The surface of interest on the lysozyme of Qipengyuania oceanensis is formed mainly by two helical stretches and the loops beside them. Methionine, leucine, isoleucine and alanine give it a hydrophobic character, with charged side chains close at hand. A helical minibinder of 64 residues is modelled against this patch.

The target sequence is: MPSAAMASAQFQDPTQVRVPASQILVSDQMKMALIEEEGMHHTVYADPVGYLTVGVGHLVIPKDNLKVGDRISQGRMALLLEQDLRIAEDAVVQLVGDLPLYQHEFDALVDLVFNVGAGNLSPEESPKLNRAIEVGDYEAIAEELAYHNAAGQKLKGLEYRSDRREKIFMEASYDNPRSQSEVTRT

The binder starts as: MDYEILMIFIIFLELYRESKGDDDPEYLYKIFTKAMRKYDPNATDEEIQEDFDELMEALEEMER

Here is the predicted structure of the unmutated complex.
Amino acid sequence: MPSAAMASAQFQDPTQVRVPASQILVSDQMKMALIEEEGMHHTVYADPVGYLTVGVGHLVIPKDNLKVGDRISQGRMALLLEQDLRIAEDAVVQLVGDLPLYQHEFDALVDLVFNVGAGNLSPEESPKLNRAIEVGDYEAIAEELAYHNAAGQKLKGLEYRSDRREKIFMEASYDNPRSQSEVTRT
Amino acid sequence: MDYEILMIFIIFLELYRESKGDDDPEYLYKIFTKAMRKYDPNATDEEIQEDFDELMEALEEMER
Repeated sequence: MPSAAMASAQFQDPTQVRVPASQILVSDQMKMALIEEEGMHHTVYADPVGYLTVGVGHLVIPKDNLKVGDRISQGRMALLLEQDLRIAEDAVVQLVGDLPLYQHEFDALVDLVFNVGAGNLSPEESPKLNRAIEVGDYEAIAEELAYHNAAGQKLKGLEYRSDRREKIFMEASYDNPRSQSEVTRT
Repeated sequence: MDYEILMIFIIFLELYRESKGDDDPEYLYKIFTKAMRKYDPNATDEEIQEDFDELMEALEEMER
């Protein structure tokens, strides 16, 4: 039997065909988009609701042994993000089961998990999203990605991120809608 | 903040975990050097070694 790496590289490419979500890892393009959305913070801070945060949107947990004002190295920031990406990938697989996805559809769902947390994506918290997934309705899934902000209410910053997520899902376009990007740099 | 260096570290960490049970330091350093040179084609061996050592130290701390 070919190795798992050989089979993935040679047999099914999620940028070309939909494959089971369990065979997909977050893309480099999506990692960059996540870093843009979350920022990079070397010093632990408390967010507006009091959650301790550091690195690239990393929610501090007790085993991190970090408190407000502590600093982390670039190496630790990378380790925390890599671990959080693994957790988010697993959460997407738990959310969609065997639903086949393109790479960009998987990436958009990773962003959703990162942004709102897996606990907010249960059938009880997100019944429309879960039903769209169950029946395999990709347009309905995309609609829920754009609408599914905190408590169903759009906030200014969340609106831009939700719109970006929907474009990633529908169009495979990772462009930052806020960016003063290459279009504005002449 | 240097997004490209962070990306290099993350890509390396993913390759490290995919190698599962194969953590030959020479192989890892070769992979890391390739990634670093893509970011900075003029990176010196000393700079590459410093960044590699920082990342390996962070990885060892996580495994404790």

The binder's first helix supplies most of the interface. Its Tyr3, Leu6 and Met7 gather around target Ile35, while Phe9, Ile10 and Leu13 lie along the target helix around Ala78. Binder Glu14 and Arg17 form salt bridges with target Lys31 and Glu82, respectively, and the third helix reaches target Gly75 and Leu79.

Each step makes one or more substitutions in the parent sequence, the best binder so far, and the variant replaces that parent only if it ranks better. However plausible they look, all structures and binding effects here are computed predictions, not measurements.

The first step changes leucine 13 to methionine and alanine 58 to aspartate. Leu13 rests against target Ala78, Leu79 and Glu82, and Ala58 against Gly75. The variant ranks worse. Asp58 gains hydrogen bonds to target Ser73 and the Arg76 backbone, but Met13 loses touch with Ala78. Flexible methionine may fill the site less snugly, though the two effects cannot be separated.

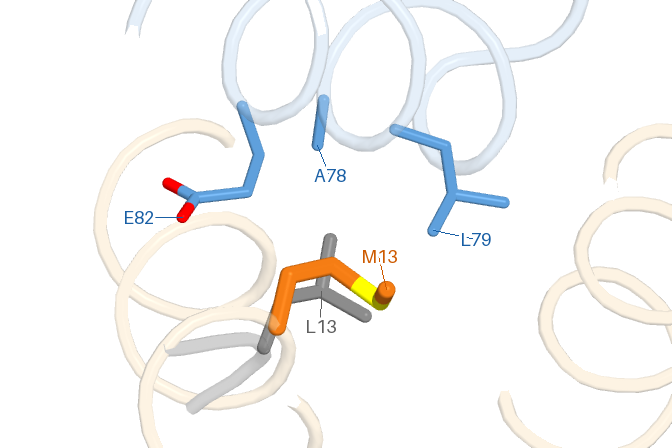
Leucine 13 to methionine, with the old side chain gray, the new one orange, and target Ala78, Leu79 and Glu82 blue. Here and below, any dashes link polar atoms that lie close in one sampled model; a bond that most other predictions lack is treated as absent in the text.

The next step takes leucine 13 to aspartate alone, at the same site on target Ala78, Leu79 and Glu82. This ranks far worse, and the binder can no longer be placed reliably. A short carboxylate probably gives up hydrophobic packing while bringing negative charge close to Glu82.

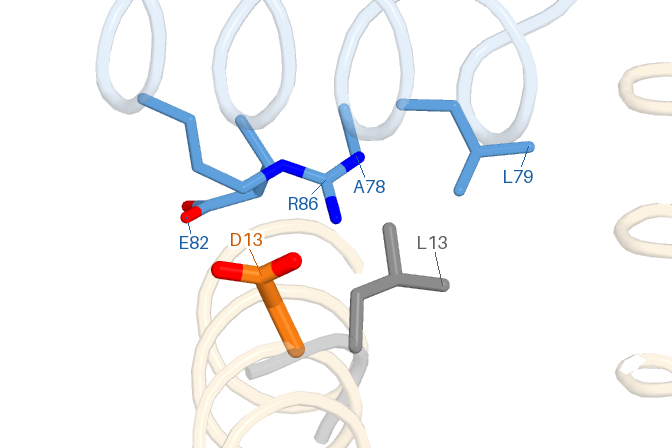
Leucine 13 to aspartate, beside target Ala78, Leu79, Glu82 and Arg86.

Methionine 7 to tryptophan comes with leucine 13 to methionine and glutamate 54 to arginine. Met7 sits among target Asp28, Lys31, Met32 and Ile35, Leu13 covers Ala78 and its neighbours, and Glu54 grazes Ser73, Gln74 and Gly75. The combination ranks far worse, with no dependable model of the complex. The rigid indole may be too bulky for the methionine's space, but the other substitutions could contribute.

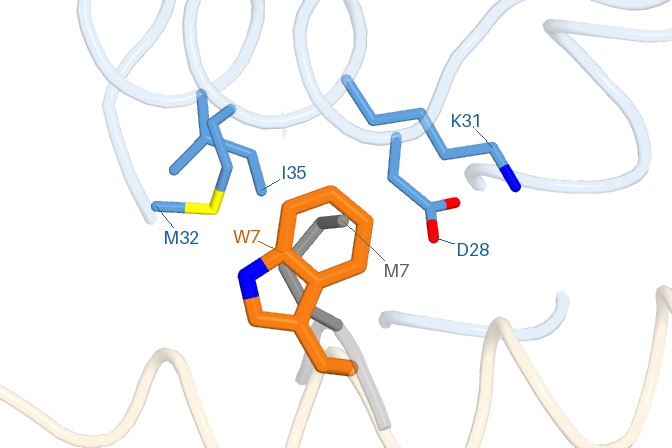
Methionine 7 to tryptophan, among target Asp28, Lys31, Met32 and Ile35.

Another step changes methionine 7 to aspartate, leucine 13 to isoleucine and glutamate 18 to arginine. Met7 and Leu13 engage the target helices around Met32 and Leu79, respectively, while Glu18 has no lasting partner on the target. The result ranks far worse, and the binding geometry becomes uncertain. One plausible cause is an acid placed near target Asp28 and the nonpolar Met32 and Ile35.

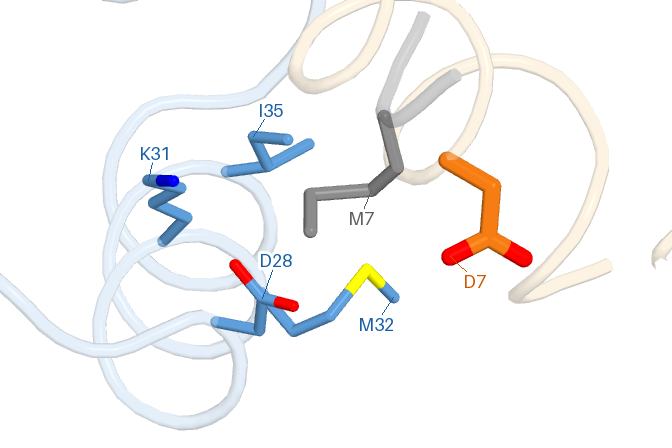
Methionine 7 to aspartate, overlaid on the parent's pose with target Asp28, Lys31, Met32 and Ile35.

Next come methionine 7 to alanine, isoleucine 10 to arginine and glutamate 54 to methionine. Ile10 touches target Ala78 and Leu81 and shares Lys31 with Met7, whereas Glu54 is peripheral. This variant ranks far worse. No trustworthy complex emerges, but alanine would be expected to leave a gap, and arginine would put positive charge in a largely nonpolar site near Lys31.

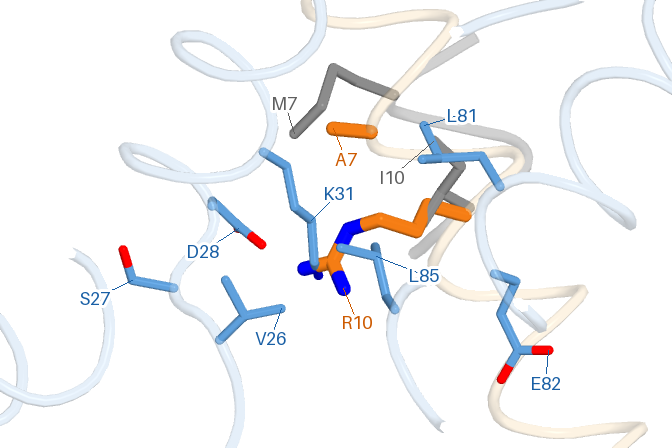
Isoleucine 10 to arginine and methionine 7 to alanine, overlaid on the parent's pose near target Asp28, Lys31, Leu81 and Glu82.

The following step changes aspartate 2 to glutamate, glutamate 14 to aspartate and leucine 55 to phenylalanine. Glu14 pairs with target Lys31 near Asp28, while Asp2 brushes target Met40 and Gln74, and Leu55 brushes Gly75. Together they rank worse. Glu2 gains a hydrogen bond to target His42, and Phe55 makes no stable contact. Asp14 keeps the salt bridge but lies near both Asp28 and Glu82 of the target, so repulsion may outweigh the gain.

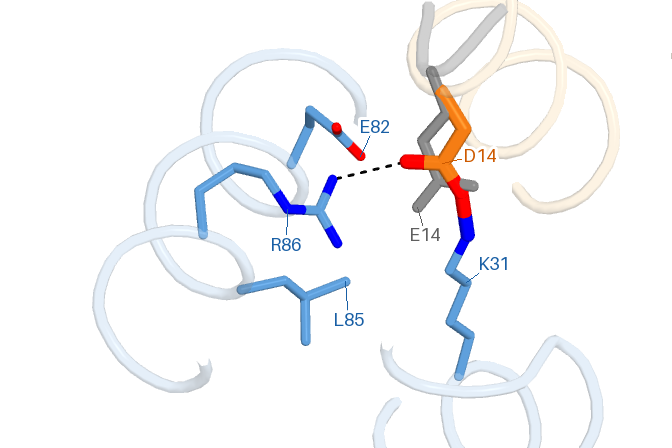
Glutamate 14 to aspartate, with target Lys31, Glu82, Leu85 and Arg86.

Phenylalanine 9 to tryptophan is combined with arginine 17 to glutamate and alanine 58 to glutamate. Phe9 covers target Gln74, Gly75 and Ala78, Arg17 pairs with Glu82, and Ala58 meets Gly75. The design ranks worse. Trp9 keeps the same neighbours and Glu58 hydrogen bonds to target Ser73, but Glu17 disengages. The lost salt bridge is a likely cost.

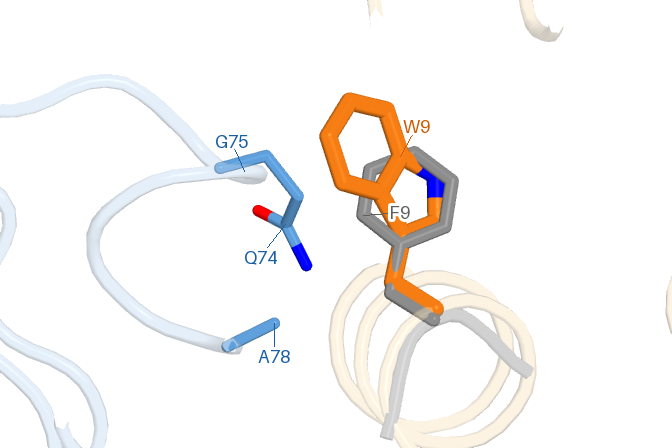
Phenylalanine 9 to tryptophan, over target Gln74, Gly75 and Ala78.

Then come aspartate 2 to asparagine, tyrosine 3 to proline and alanine 58 to aspartate. Asp2 skims target Met40 and Gln74, Tyr3 lies on target Met32, Ile35 and Met40, and Ala58 on Gly75. This set ranks better and becomes the parent sequence. Pro3 holds on to both methionines, Asp58 hydrogen bonds to the Gly75 backbone, and binder Met1 gains contact with target His42 and Met77. Asn2 stays marginal. Asparagine and proline suit the start of a helix and may help position Met1, although no substitution can be credited alone.

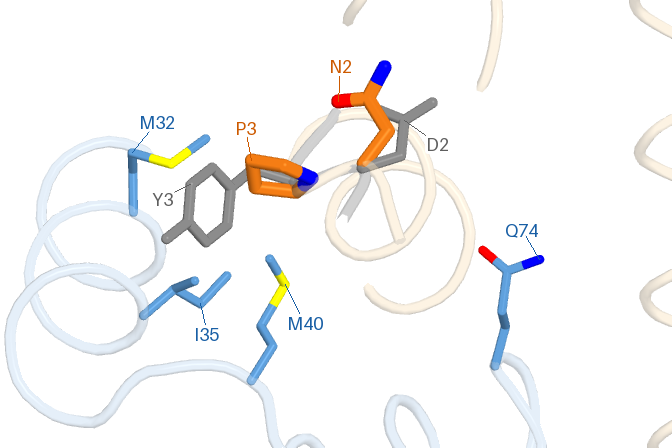
Tyrosine 3 to proline and aspartate 2 to asparagine, near target Met32, Ile35, Met40 and Gln74.

On this parent, a step changes methionine 1 to lysine, glutamate 14 to lysine and arginine 17 to aspartate. Met1 nestles among target Met40, His42, Gln74 and Met77, Glu14 pairs with Lys31 and Arg86, and Arg17 with Glu82. The variant ranks far worse. Those salt bridges vanish, Lys1 trades its packing for a hydrogen bond to the target Met40 backbone, and contacts thin along the first helix. The reversed charges probably suit this surface poorly.

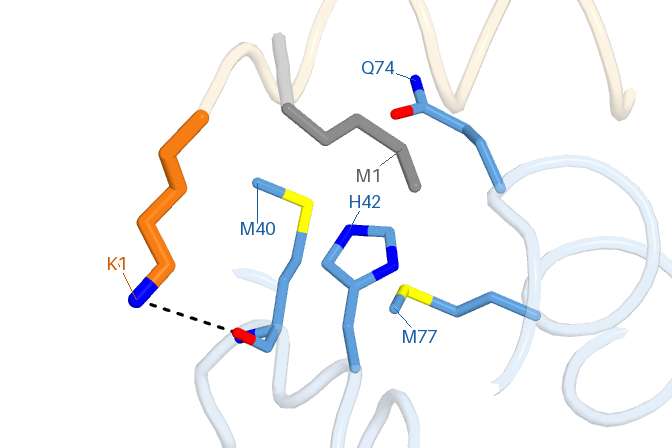
Methionine 1 to lysine, among target Met40, His42, Gln74 and Met77.

Isoleucine 10 to leucine is tried alone, moving a branch in the side chain that touches target Lys31, Ala78 and Leu81. It ranks better and is carried forward. Leu10 meets target Ala78, Leu81 and Glu82, and binder Pro3, Glu54 and Leu55 pick up contacts, although Glu14 loses its salt bridges. Leucine is generally more comfortable in a helix, and its shape may let the binder settle more favorably.

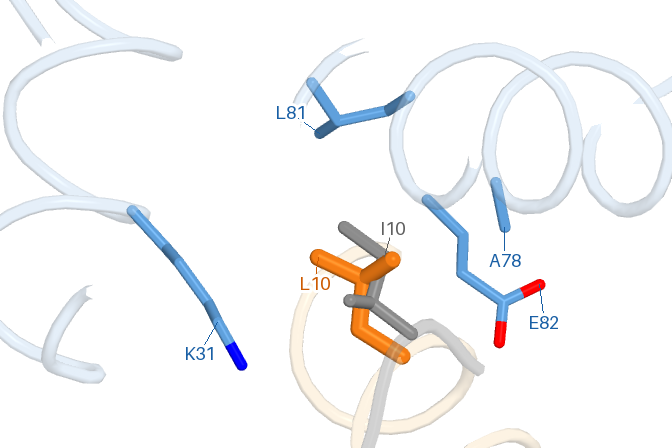
Isoleucine 10 to leucine, with target Lys31, Ala78, Leu81 and Glu82.

The next pair is phenylalanine 9 to valine and aspartate 51 to threonine. The Phe9 ring spans target Gln74, Gly75 and Ala78, while Asp51 only just reaches Gln74. The pair ranks far worse. Val9 retains only Ala78, Thr51 has no stable contact, and binder Glu54 and Leu55 lose their packing. Glycine leaves the target backbone exposed, and valine is probably too short to cover it as a ring does.

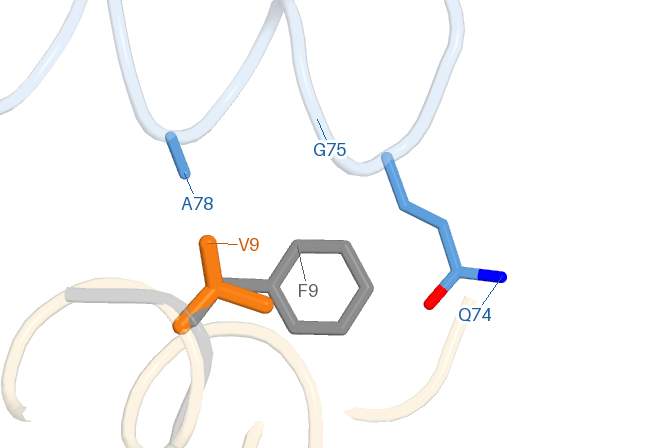
Phenylalanine 9 to valine, beside target Gln74, Gly75 and Ala78.

Isoleucine 11 to leucine, glutamate 14 to lysine and glutamate 54 to tyrosine follow. Ile11 and Glu14 lightly touch target Asp28 and Lys31, respectively, and Glu54 rests on Ser73. Against the parent sequence, this ranks worse. None of the new side chains engages the target consistently, and Lys14 may be unwelcome near the positive Lys31 and Arg86.

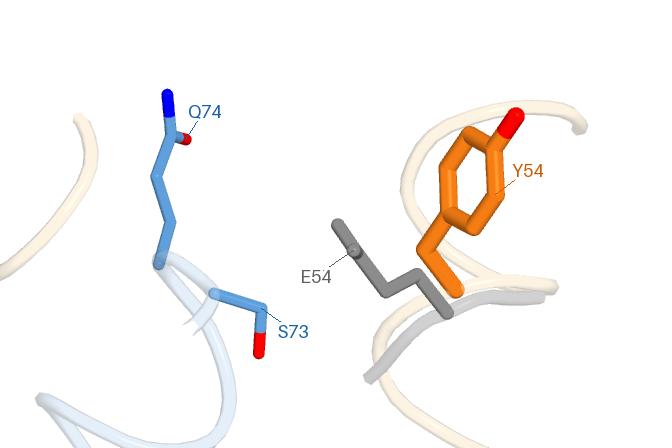
Glutamate 54 to tyrosine, near target Ser73 and Gln74.

Another step changes proline 3 to isoleucine and aspartate 58 to asparagine. Pro3 contacts target Met32, Ile35 and Met40, while Asp58 sits over Gly75 and now hydrogen bonds to Ser73 and the Arg76 backbone. The result ranks far worse. Ile3 loses Met40, and Asn58 merely leans on Arg76. A carboxylate may be the better partner at the start of a target helix, where backbone NH groups are exposed, but removing proline could matter too.

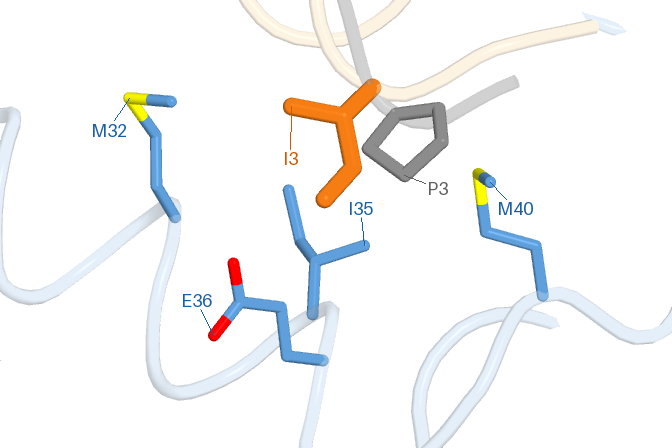
Proline 3 to isoleucine, with target Met32, Ile35, Glu36 and Met40.

Leucine 10 to phenylalanine is paired with arginine 17 to asparagine. Leu10 lies against target Ala78, Leu81 and Glu82, the acid with which Arg17 pairs. This design ranks far worse. Phe10 reaches target Lys31 and Leu85 but leaves Ala78, and Asn17 offers Glu82 a hydrogen bond in place of a salt bridge. Crowding by the ring, the missing charge, or both may be responsible.

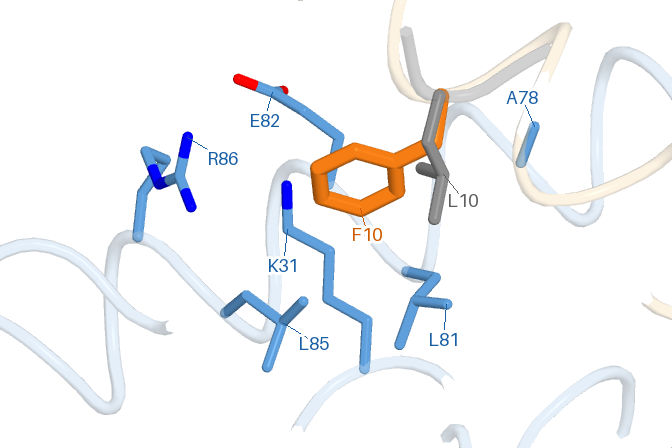
Leucine 10 to phenylalanine, among target Lys31, Ala78, Leu81, Glu82 and Leu85.

Next are methionine 7 to serine, glutamate 54 to glutamine and leucine 55 to lysine. Met7 occupies its site by target Met32 and Ile35, while Glu54 and Leu55 touch target Ser73 and Gly75, respectively. The variant ranks far worse, and its placement is unresolved. Small, polar serine probably cannot replace the methionine's packing, though the third-helix substitutions may share the cost.

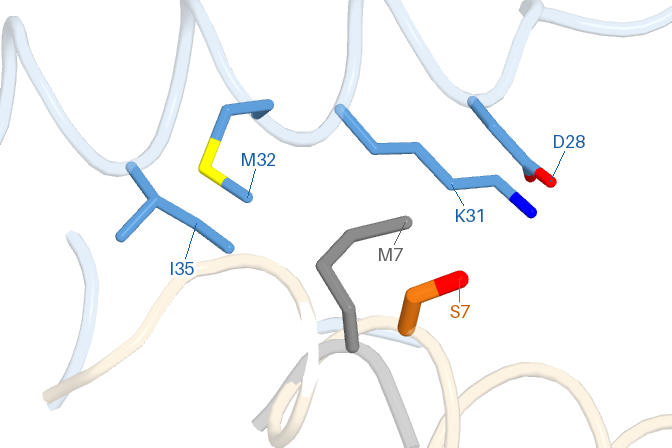
Methionine 7 to serine, overlaid on the parent's pose with target Asp28, Lys31, Met32 and Ile35.

Glutamate 4 to leucine accompanies leucine 10 to valine and aspartate 58 to tryptophan. Glu4 grazes target Met32, Leu10 fits against Ala78, Leu81 and Glu82, and Asp58 bonds to Ser73 and the Arg76 backbone. These rank far worse, giving no reliable bound structure. Valine may underfill its site, and tryptophan cannot accept hydrogen bonds as aspartate does.

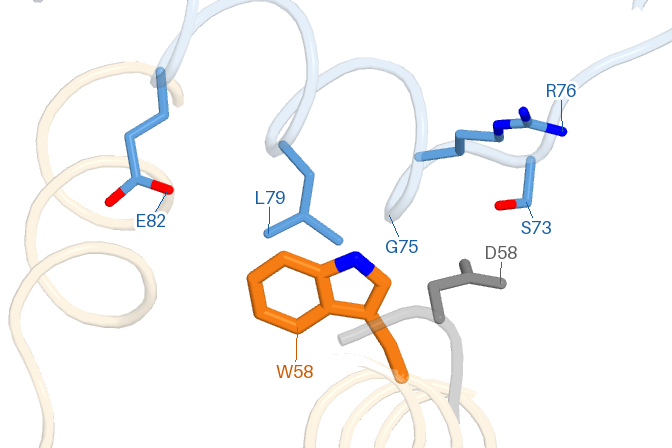
Aspartate 58 to tryptophan, overlaid on the parent's pose near target Ser73, Gly75, Arg76 and Leu79.

A further step changes glutamate 4 to valine, aspartate 58 to glutamate and leucine 59 to methionine. Glu4 is at the fringe by target Met32, Asp58 spans Ser73 to Arg76, and Leu59 touches target Leu79. The combination ranks worse. Val4 makes no lasting contact, and Met59 keeps Leu79. Glu58 still bonds to Ser73 but not to the Arg76 backbone, suggesting that the longer acid fits less well.

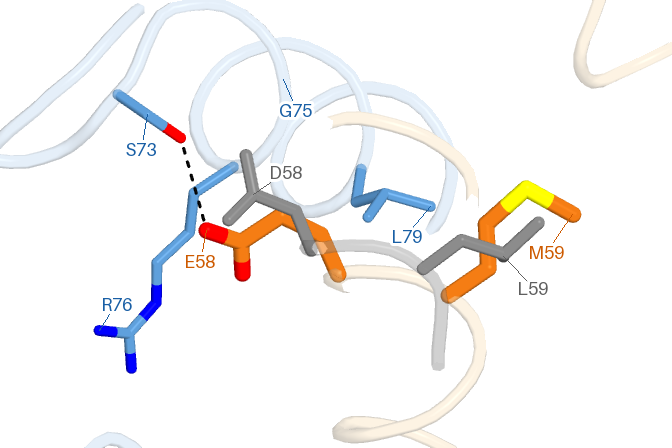
Aspartate 58 to glutamate and leucine 59 to methionine, with target Ser73, Gly75, Arg76 and Leu79.

Leucine 13 to phenylalanine comes with leucine 59 to isoleucine. Both leucines touch target Leu79, and Leu13 also meets Ala78 and Glu82. The pair ranks better and is kept. Phe13 has the same neighbours, Ile59 leaves the interface, and Glu14 regains its salt bridge to target Lys31. Binder Phe9 and Leu10 give up Ala78, with Leu10 gaining Lys31 and Leu85. The broader ring may cover this patch more fully, though its effect is not isolated.

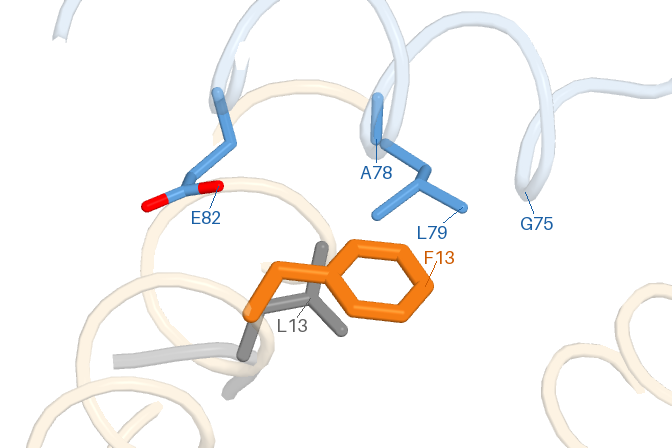
Leucine 13 to phenylalanine, over target Gly75, Ala78, Leu79 and Glu82.

This variant is the best overall, ranking far better than the start, with a confidently predicted interface. It carries Asn2, Pro3, Leu10, Phe13, Asp58 and Ile59.

Its sequence is: MNPEILMIFLIFFELYRESKGDDDPEYLYKIFTKAMRKYDPNATDEEIQEDFDELMEDIEEMER

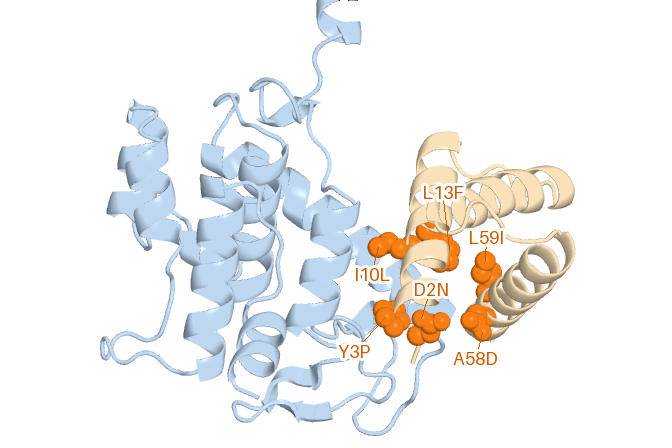
The whole final complex, with the target pale blue, the binder pale orange and the side chains that differ from the start as orange spheres.

Against this target, the predictions favor a hydrophobic face on the binder's first helix, with side chains closely matched to their sites. Binder Met1, Pro3, Leu6 and Met7 cover the region of target Met32, Ile35, Met40 and Met77. Position 9 appears to need a ring over target Gly75, position 10 prefers leucine against Leu81, and position 13 suits a large nonpolar residue such as phenylalanine over Ala78 and Leu79. Among the gains, only that of Leu10 is isolated by a single substitution.

Around this core, the favored design has Glu14 facing target Lys31 and Arg86, Arg17 facing target Glu82, and binder Lys38 pairing with target Asp28. On the third helix, the short acid Asp58 bonds to the target backbone at Gly75, and binder Met62 lies on Arg76 and Leu79. The predictions argue most directly against aspartate at position 13. On the evidence of combined substitutions, they also discourage replacing Met7, shrinking Phe9, putting valine, phenylalanine or arginine at position 10, reversing the charges at 14 and 17, and lengthening or neutralizing Asp58.